# Tuning a helical minibinder against the Tf2-6 integrase

The starting design is a 64-residue minibinder that rests two helices against a mostly helical surface. Its target is the integrase catalytic domain of the transposon Tf2-6 polyprotein from Schizosaccharomyces pombe.

Target sequence: PSERPWESLSMDFITALPESSGYNALFVVVDRFSKMAILVPCTKSITAEQTARMFDQRVIAYFGNPKEIIADNDHIFTSQTWKDFAHKYNFVMKFSLPYRPQTDGQTERTNQTVEKLLRCVCSTHPNTWVDHISLVQQSYNNAIHSATQMTPFEIVHRYS

Starting design: MGESEKARIRRMLQKRLQELALKFFLVDQEVEYDKFEKGQPISKEQQEELDRLMEQIEEVLRGL

Co-folded model of the target and the binder:
């Protein structure tokens, strides 16, 4: 288990979203320590190079290099491009296994929670859901968690 | 309706949406904590509150 925010991360994609501003998917990164989430609109056709660039710009640029990232066994994350990226930033990829939910369960729960509100937004605003992503993200990150009695934002600021 | 009034109504609805989304995530993370940390399934009251919040969120979104 991680001792500080943004050292151990989980990543996944939410797909099957209607097209909005050229996007039809959502890249989700969750800090496993604080449960803080970063939500980035993207496309289902995103490449490993594009994913690495997006992660660099939206995660590493703000929080520095992680030590480890847990993701499913997606072809993007097993690609040579992603392996080179991990080496460049000195982090380790760990892949979730179907029968080990504790290694990926937090990301799955976060995806489900975010997806509930996101689907509601997509149902009412299928062409413009991207415009509401910042609201979804900040609302999630400002919710107090029972286990810590703190919001994800508060945890990150306390340990930064 | 004038442009200034439309903008005011839109800001009011956006503020309401933010409030509802926060309440939704508060209840939902409490449900997840009870379920996975305490072994307690979602209660009827919790399910009804989530349903009510989502319905209100949909209504506000339709006004936007």
């Amino acid at each position: 288990p991680s001792e500080r925010p943004w050292e151990s991360l989980s990543m996944d994609f939410i797909t099957a979203l209607p097209e909005s501003s050229g996007y039809n998917a959502l890249f989700v990164v969750v800090d496993r320590f604080s449960k803080m989430a970063i939500l980035v609109p993207c496309t289902k056709s995103i490449t490993a190079e594009q994913t690495a660039r997006m992660f660099d710009q939206r995660v590493i640029a703000y929080f520095g290099n992680p030590k480890e990232i847990i993701a499913d066994n997606d072809h993007i994350f097993t690609s040579q491009t992603w392996k080179d990226f991990a080496h460049k930033y000195n982090f380790v990829m760990k892949f979730s296994l179907p029968y080990r939910p504790q290694t990926d369960g937090q990301t799955e729960r976060t995806n489900q929670t975010v997806e509930k509100l996101l689907r509601c937004v997509c149902s009412t605003h299928p062409n413009t859901w991207v415009d509401h992503i910042s609201l979804v993200q900040q609302s999630y990150n400002n919710a107090i968690h029972s286990a810590t009695q703190m919001t994800p934002f508060e945890i990150v600021h306390r340990y930064s | 309706m004038g442009e200034s009034e439309k903008a005011r109504i839109r800001r009011m609805l956006q503020k309401r949406l933010q409030e509802l989304a926060l309440k939704f995530f508060l209840v939902d993370q409490e449900v997840e904590y009870d379920k996975f940390e305490k072994g307690q399934p979602i209660s009827k009251e919790q399910q009804e509150e989530l349903d009510r919040l989502m319905e209100q969120i949909e209504e506000v979104l339709r006004g936007l």

The binder's first helix runs across the target from Leu135 to Arg109, passing Ala143 and Lys116. Its second lies against the target's Leu117, Cys120 and Thr124. Throughout, residues numbered up to 64 are the binder's, and higher numbers are the target's. All structures and outcomes here are computed predictions, plausible but untested by experiment.

## 1. What happens with alanine 21 to serine and leucine 61 to asparagine?

Ala21 grazes Leu117, Leu135 and Ser139, while Leu61 nestles against Cys120, Val121, Thr124 and His125. The variant scores far below the start, which remains the current lead. No reliable pose emerges. Both edits put polar groups beside largely nonpolar surface, which probably makes them costly to bury.

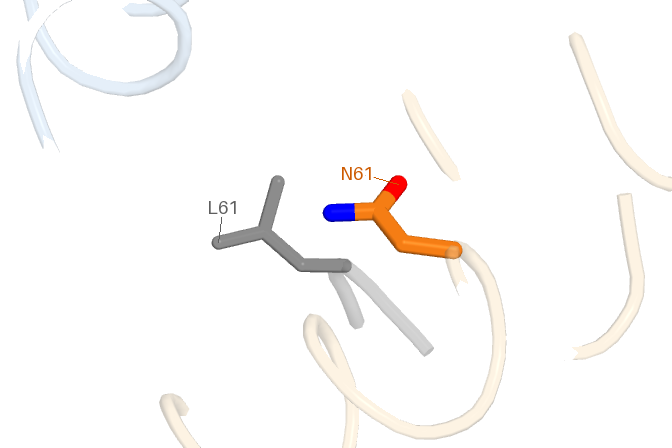
Leucine 61 to asparagine, with the old binder overlaid on the new pose: old side chains are gray, new ones orange and target residues blue, though none is near enough to draw here. These views use one predicted model apiece and draw its polar contacts as dashes; only those that persist from model to model count as bonds in the text.

## 2. How do glutamine 14 to isoleucine and leucine 61 to phenylalanine fare?

Gln14 only brushes Leu135, and Leu61 occupies the patch around Val121. This pair is predicted to bind better and becomes the current lead. Ile14 rests on Leu135, and Phe61 reaches Val136 while keeping the backbone hydrogen bond to His125. Added nonpolar contact may explain the gain, though the pose also shifts, moving Leu22 onto Ser146 and Ala147.

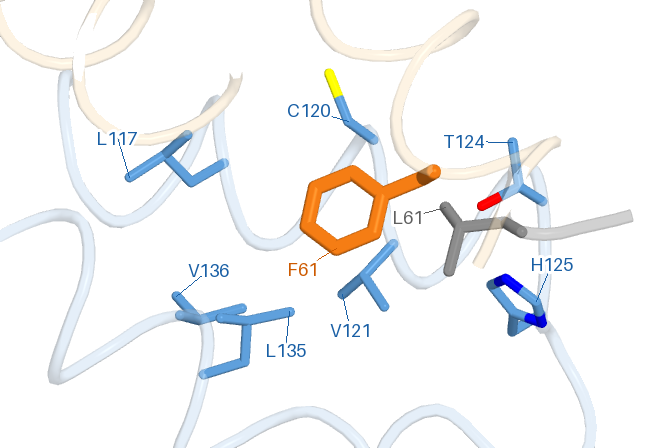
Leucine 61 to phenylalanine, with target residues including Cys120, Val121, His125 and Val136.

## 3. What about glutamine 29 to methionine and lysine 38 to phenylalanine?

In the current lead, neither residue touches the target consistently. Predicted binding gets worse, so both edits are dropped. Met29 finds Arg109, but Phe38 has no lasting partner, and Phe24 loses Thr113. Leaving a greasy ring unpaired may be part of the cost.

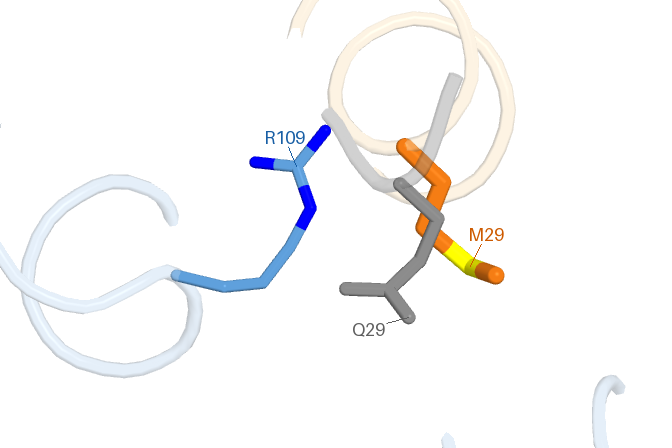
Glutamine 29 to methionine, with the target's Arg109.

## 4. Where do glutamine 18 to asparagine and leucine 50 to isoleucine take the design?

Gln18 lies against Asn142, and Leu50 just skims Arg109. The result scores far above the current lead and replaces it. Asn18 hydrogen-bonds to Ser139, Ile50 meets Lys116, and Asp28 switches its salt bridge from Arg109 to Lys116. The shorter amide and the rebranched side chain plausibly seat the helices more snugly, but their shares cannot be separated.

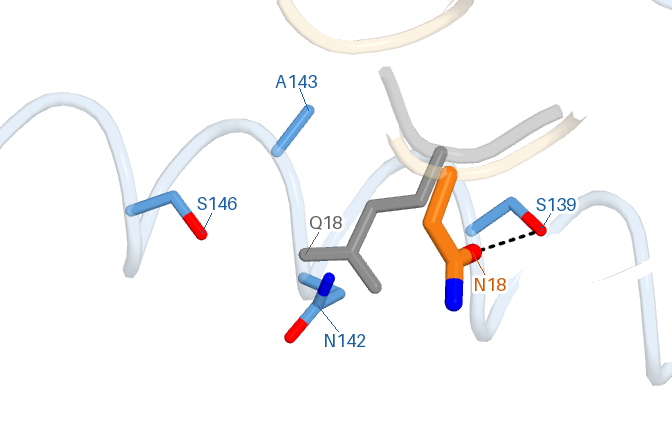
Glutamine 18 to asparagine, with the target's Ser139, Asn142, Ala143 and Ser146.

## 5. What comes of lysine 23 to leucine and methionine 54 to aspartate?

Lys23 hardly reaches Arg158, whereas Met54 stretches across Lys116, Arg119 and Cys120. This design is predicted to bind far worse and is set aside. With no dependable pose, one guess is that a short, charged aspartate cannot cover the surface that methionine does. Leu23 could also contribute.

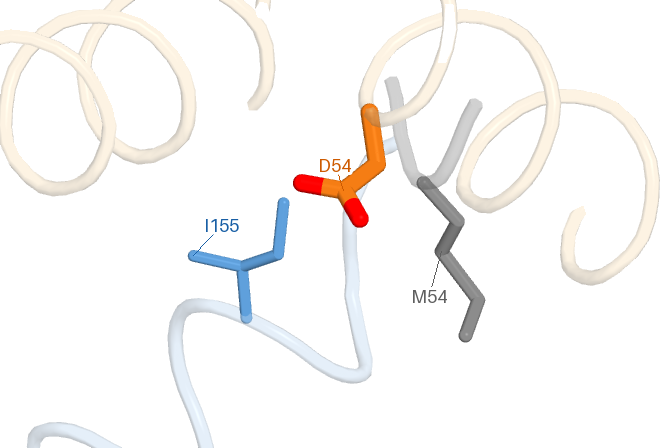
Methionine 54 to aspartate, with the old binder overlaid on the new pose and the target's Ile155 drawn.

## 6. How does the binder take leucine 26 to glycine and valine 27 to isoleucine?

Leu26 sits against Met150, Ile155 and Arg158, and Val27 lightly touches Arg158. The pair lands far below the current lead, which stays. The binder adopts a different pose, with Gly26 making a backbone hydrogen bond to Lys116. Glycine removes a packing side chain and tends to loosen helices, so it is the likelier cause.

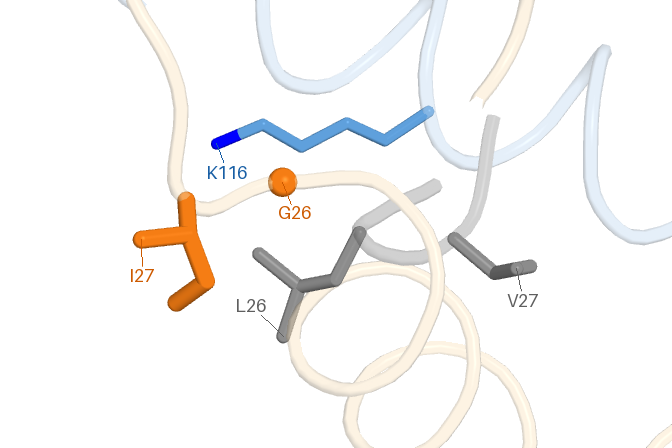
Leucine 26 to glycine and valine 27 to isoleucine, with the old binder overlaid on the new pose and the target's Lys116 drawn.

## 7. What follows from glutamate 30 to aspartate and glutamate 58 to tyrosine?

Glu30 forms a salt bridge with Arg158, and Glu58 leans on Cys120 and Thr124. Binding is predicted to be much worse, and neither edit is kept. The binder cannot be placed with confidence, so contacts offer no explanation. Tyrosine's bulky ring might crowd the interface.

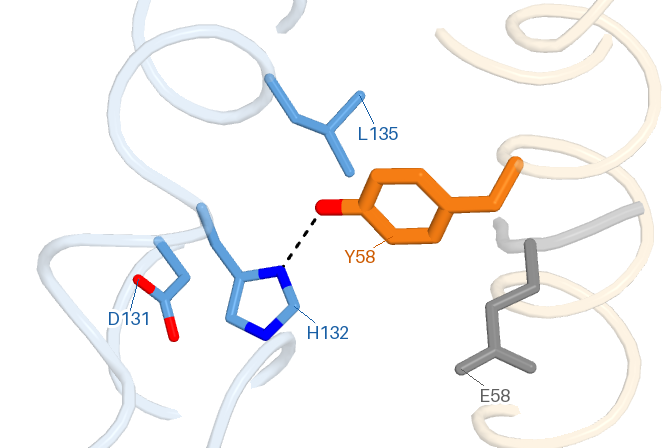
Glutamate 58 to tyrosine, with the old binder overlaid on the new pose and the target's Asp131, His132 and Leu135 drawn.

## 8. What do phenylalanine 24 to leucine and glutamate 49 to threonine do?

Phe24 contacts Lys116 and Leu117, while Glu49 pairs with Arg158. Scoring above the current lead, this variant takes its place. Leu24 keeps both contacts and adds Thr113, and Thr49 trades the salt bridge for packing against Tyr159. The smaller side chains may simply fit better, though either edit could be responsible.

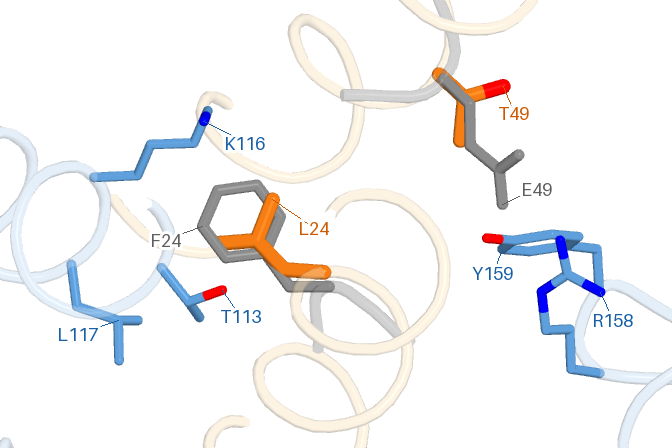
Phenylalanine 24 to leucine and glutamate 49 to threonine, with the target's Thr113, Lys116, Leu117, Arg158 and Tyr159.

## 9. How about isoleucine 14 to tyrosine and isoleucine 50 to tyrosine?

Ile14 rests on Leu135, and Ile50 on Lys116. The variant scores about level with the current lead, which is retained. Each tyrosine keeps its predecessor's partner, suggesting that these sites have room for a ring without needing one.

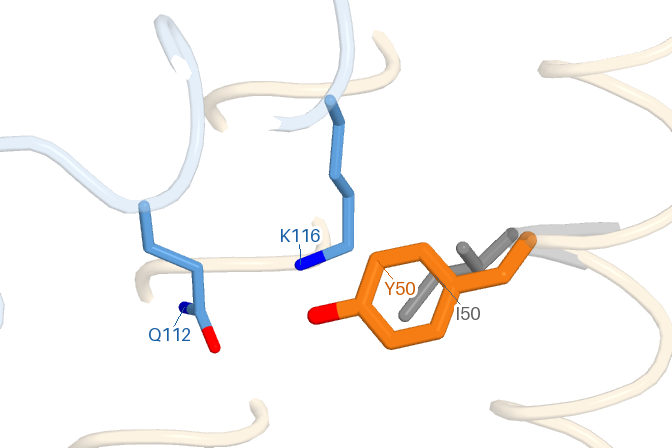
Isoleucine 50 to tyrosine, with the target's Gln112 and Lys116.

## 10. What is the effect of lysine 35 to glutamate and phenylalanine 36 to glutamate?

Lys35 grazes Thr103, and Phe36 skims Gly105 and Gln106. Predicted binding is essentially unchanged, so the current lead stands. Glu35 and Glu36 form salt bridges with Arg109 and Arg100, respectively. Repulsion between Glu36 and nearby Glu108, along with Thr49 losing Tyr159, may cancel any benefit.

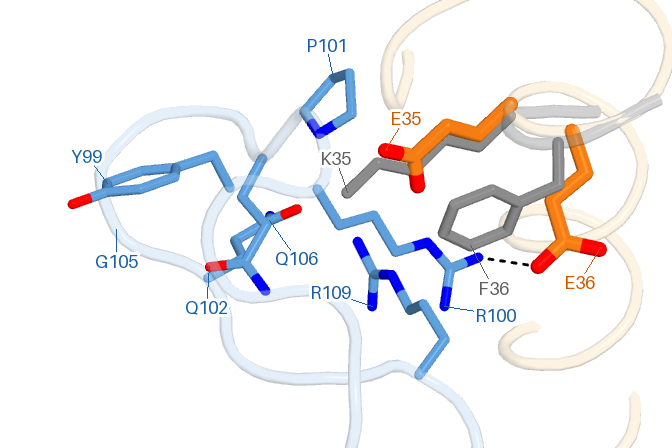
Lysine 35 and phenylalanine 36 to glutamate, with target residues including Arg100, Gln106 and Arg109.

## 11. How do lysine 23 to glutamate and glutamate 58 to isoleucine compare?

Lys23 sits at the fringe of Arg158 and Tyr159, and Glu58 touches Cys120 and Thr124. The design scores about the same and is not carried forward. Ile58 meets Cys120 and Ser123. Glu23 gains a salt bridge to Arg158 as Glu30 loses its own, which looks like an even exchange.

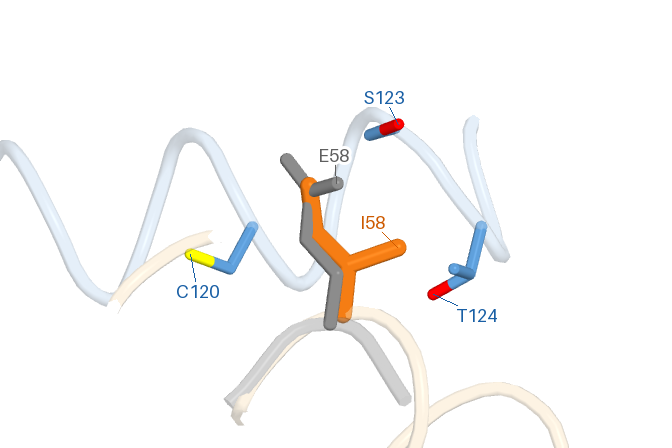
Glutamate 58 to isoleucine, with the target's Cys120, Ser123 and Thr124.

## 12. What happens with glutamate 58 to threonine and phenylalanine 61 to isoleucine?

Both old residues contact Cys120 and Thr124, and Phe61 also covers Val121. This version is predicted to bind about as well, leaving the current lead in place. Thr58 makes only glancing contact, while Ile61 retains Cys120, Val121 and the backbone hydrogen bond to His125. An aromatic ring seems optional here.

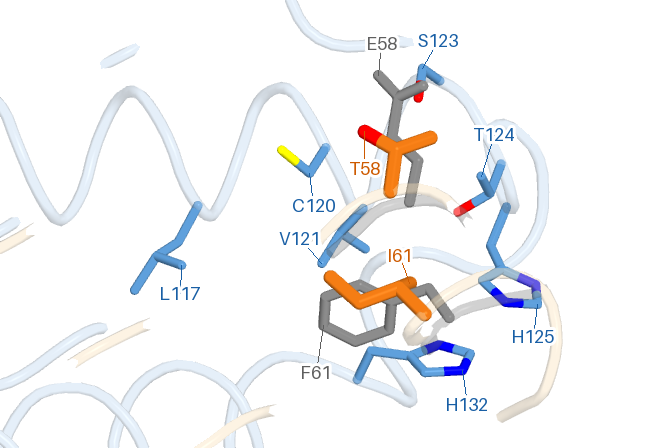
Glutamate 58 to threonine and phenylalanine 61 to isoleucine, with target residues including Cys120, Val121, Thr124 and His125.

## 13. What comes of lysine 35 to alanine and methionine 54 to glutamate?

Lys35 brushes Thr103, and Met54 spans Lys116, Arg119 and Cys120. The pair scores on a par with the current lead and is not adopted. Ala35 stays peripheral. Glu54 still lies against Lys116 and Cys120 and forms a salt bridge with Arg119. Negative charge is thus tolerated, perhaps because glutamate reaches farther than the aspartate of step 5.

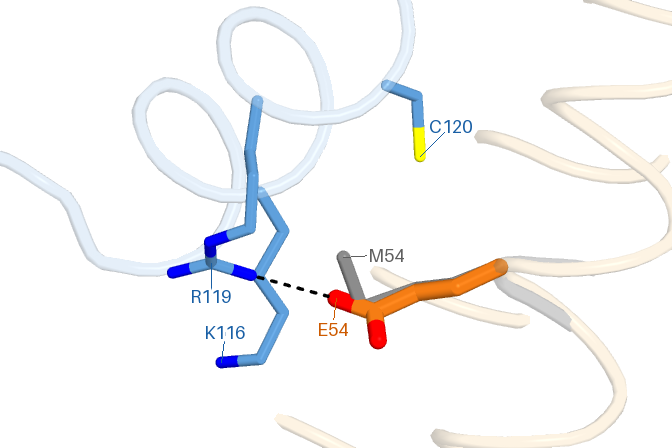
Methionine 54 to glutamate, with the target's Lys116, Arg119 and Cys120.

## 14. How do aspartate 28 to tryptophan and phenylalanine 61 to asparagine fare?

Asp28 hydrogen-bonds to Thr113 and pairs with Lys116, while Phe61 covers Cys120, Val121 and Thr124. The variant falls far below the current lead and is discarded. No trustworthy pose is found. Tryptophan cannot make Asp28's salt bridge, and asparagine probably suits the nonpolar patch poorly, so both may hurt.

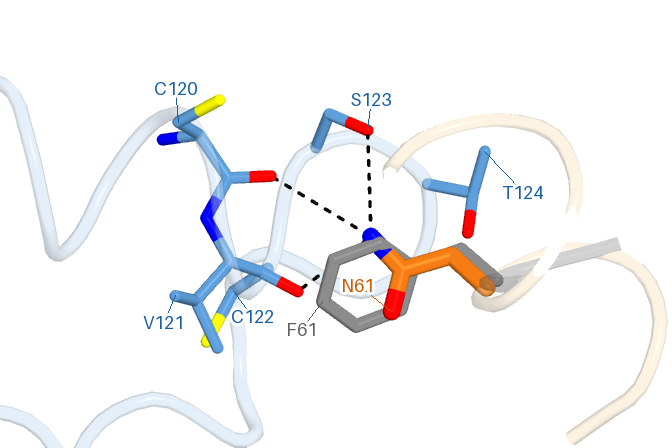
Phenylalanine 61 to asparagine, with the old binder overlaid on the new pose and the target's Cys120 through Thr124 drawn.

## What does this target want from a binder?

The best design comes from step 8, carrying Ile14, Asn18, Leu24, Thr49, Ile50 and Phe61. It is predicted to bind far better than the start, with a confidently modelled interface.

Final design: MGESEKARIRRMLIKRLNELALKLFLVDQEVEYDKFEKGQPISKEQQETIDRLMEQIEEVFRGL

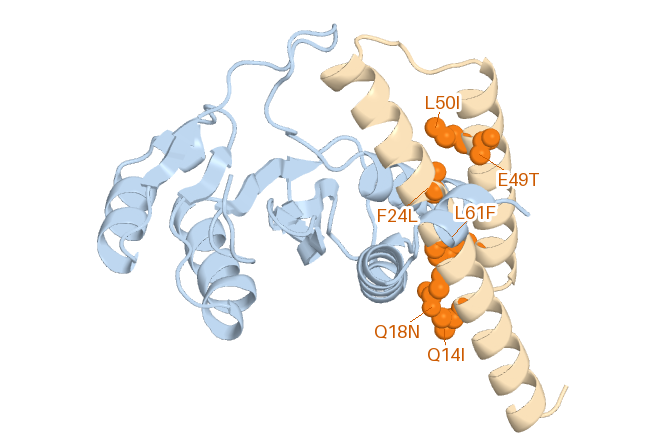
The final complex, with the target pale blue, the binder pale orange and side chains that differ from the start as orange spheres.

Because the edits come in pairs, single-position lessons are inferences. On the first helix, the predictions favor nonpolar side chains at 14 and 17 against Leu135, and leucines at 22, 24 and 26 against Ala143, Leu117 and Met150, respectively. Among these sit short polar partners: Asn18 for Ser139, and Asp28 for Thr113 and Lys116.

On the second helix, they favor isoleucine or tyrosine at 50 against Lys116, a long side chain such as methionine or glutamate at 54, and a hydrophobic residue at 61 beside Cys120 and Val121.

Extra salt bridges at the edge bring no clear predicted gain. The choices to avoid are those found in the poorest variants, especially asparagine at 61, glycine at 26, aspartate at 54, and large rings at 28 or 58.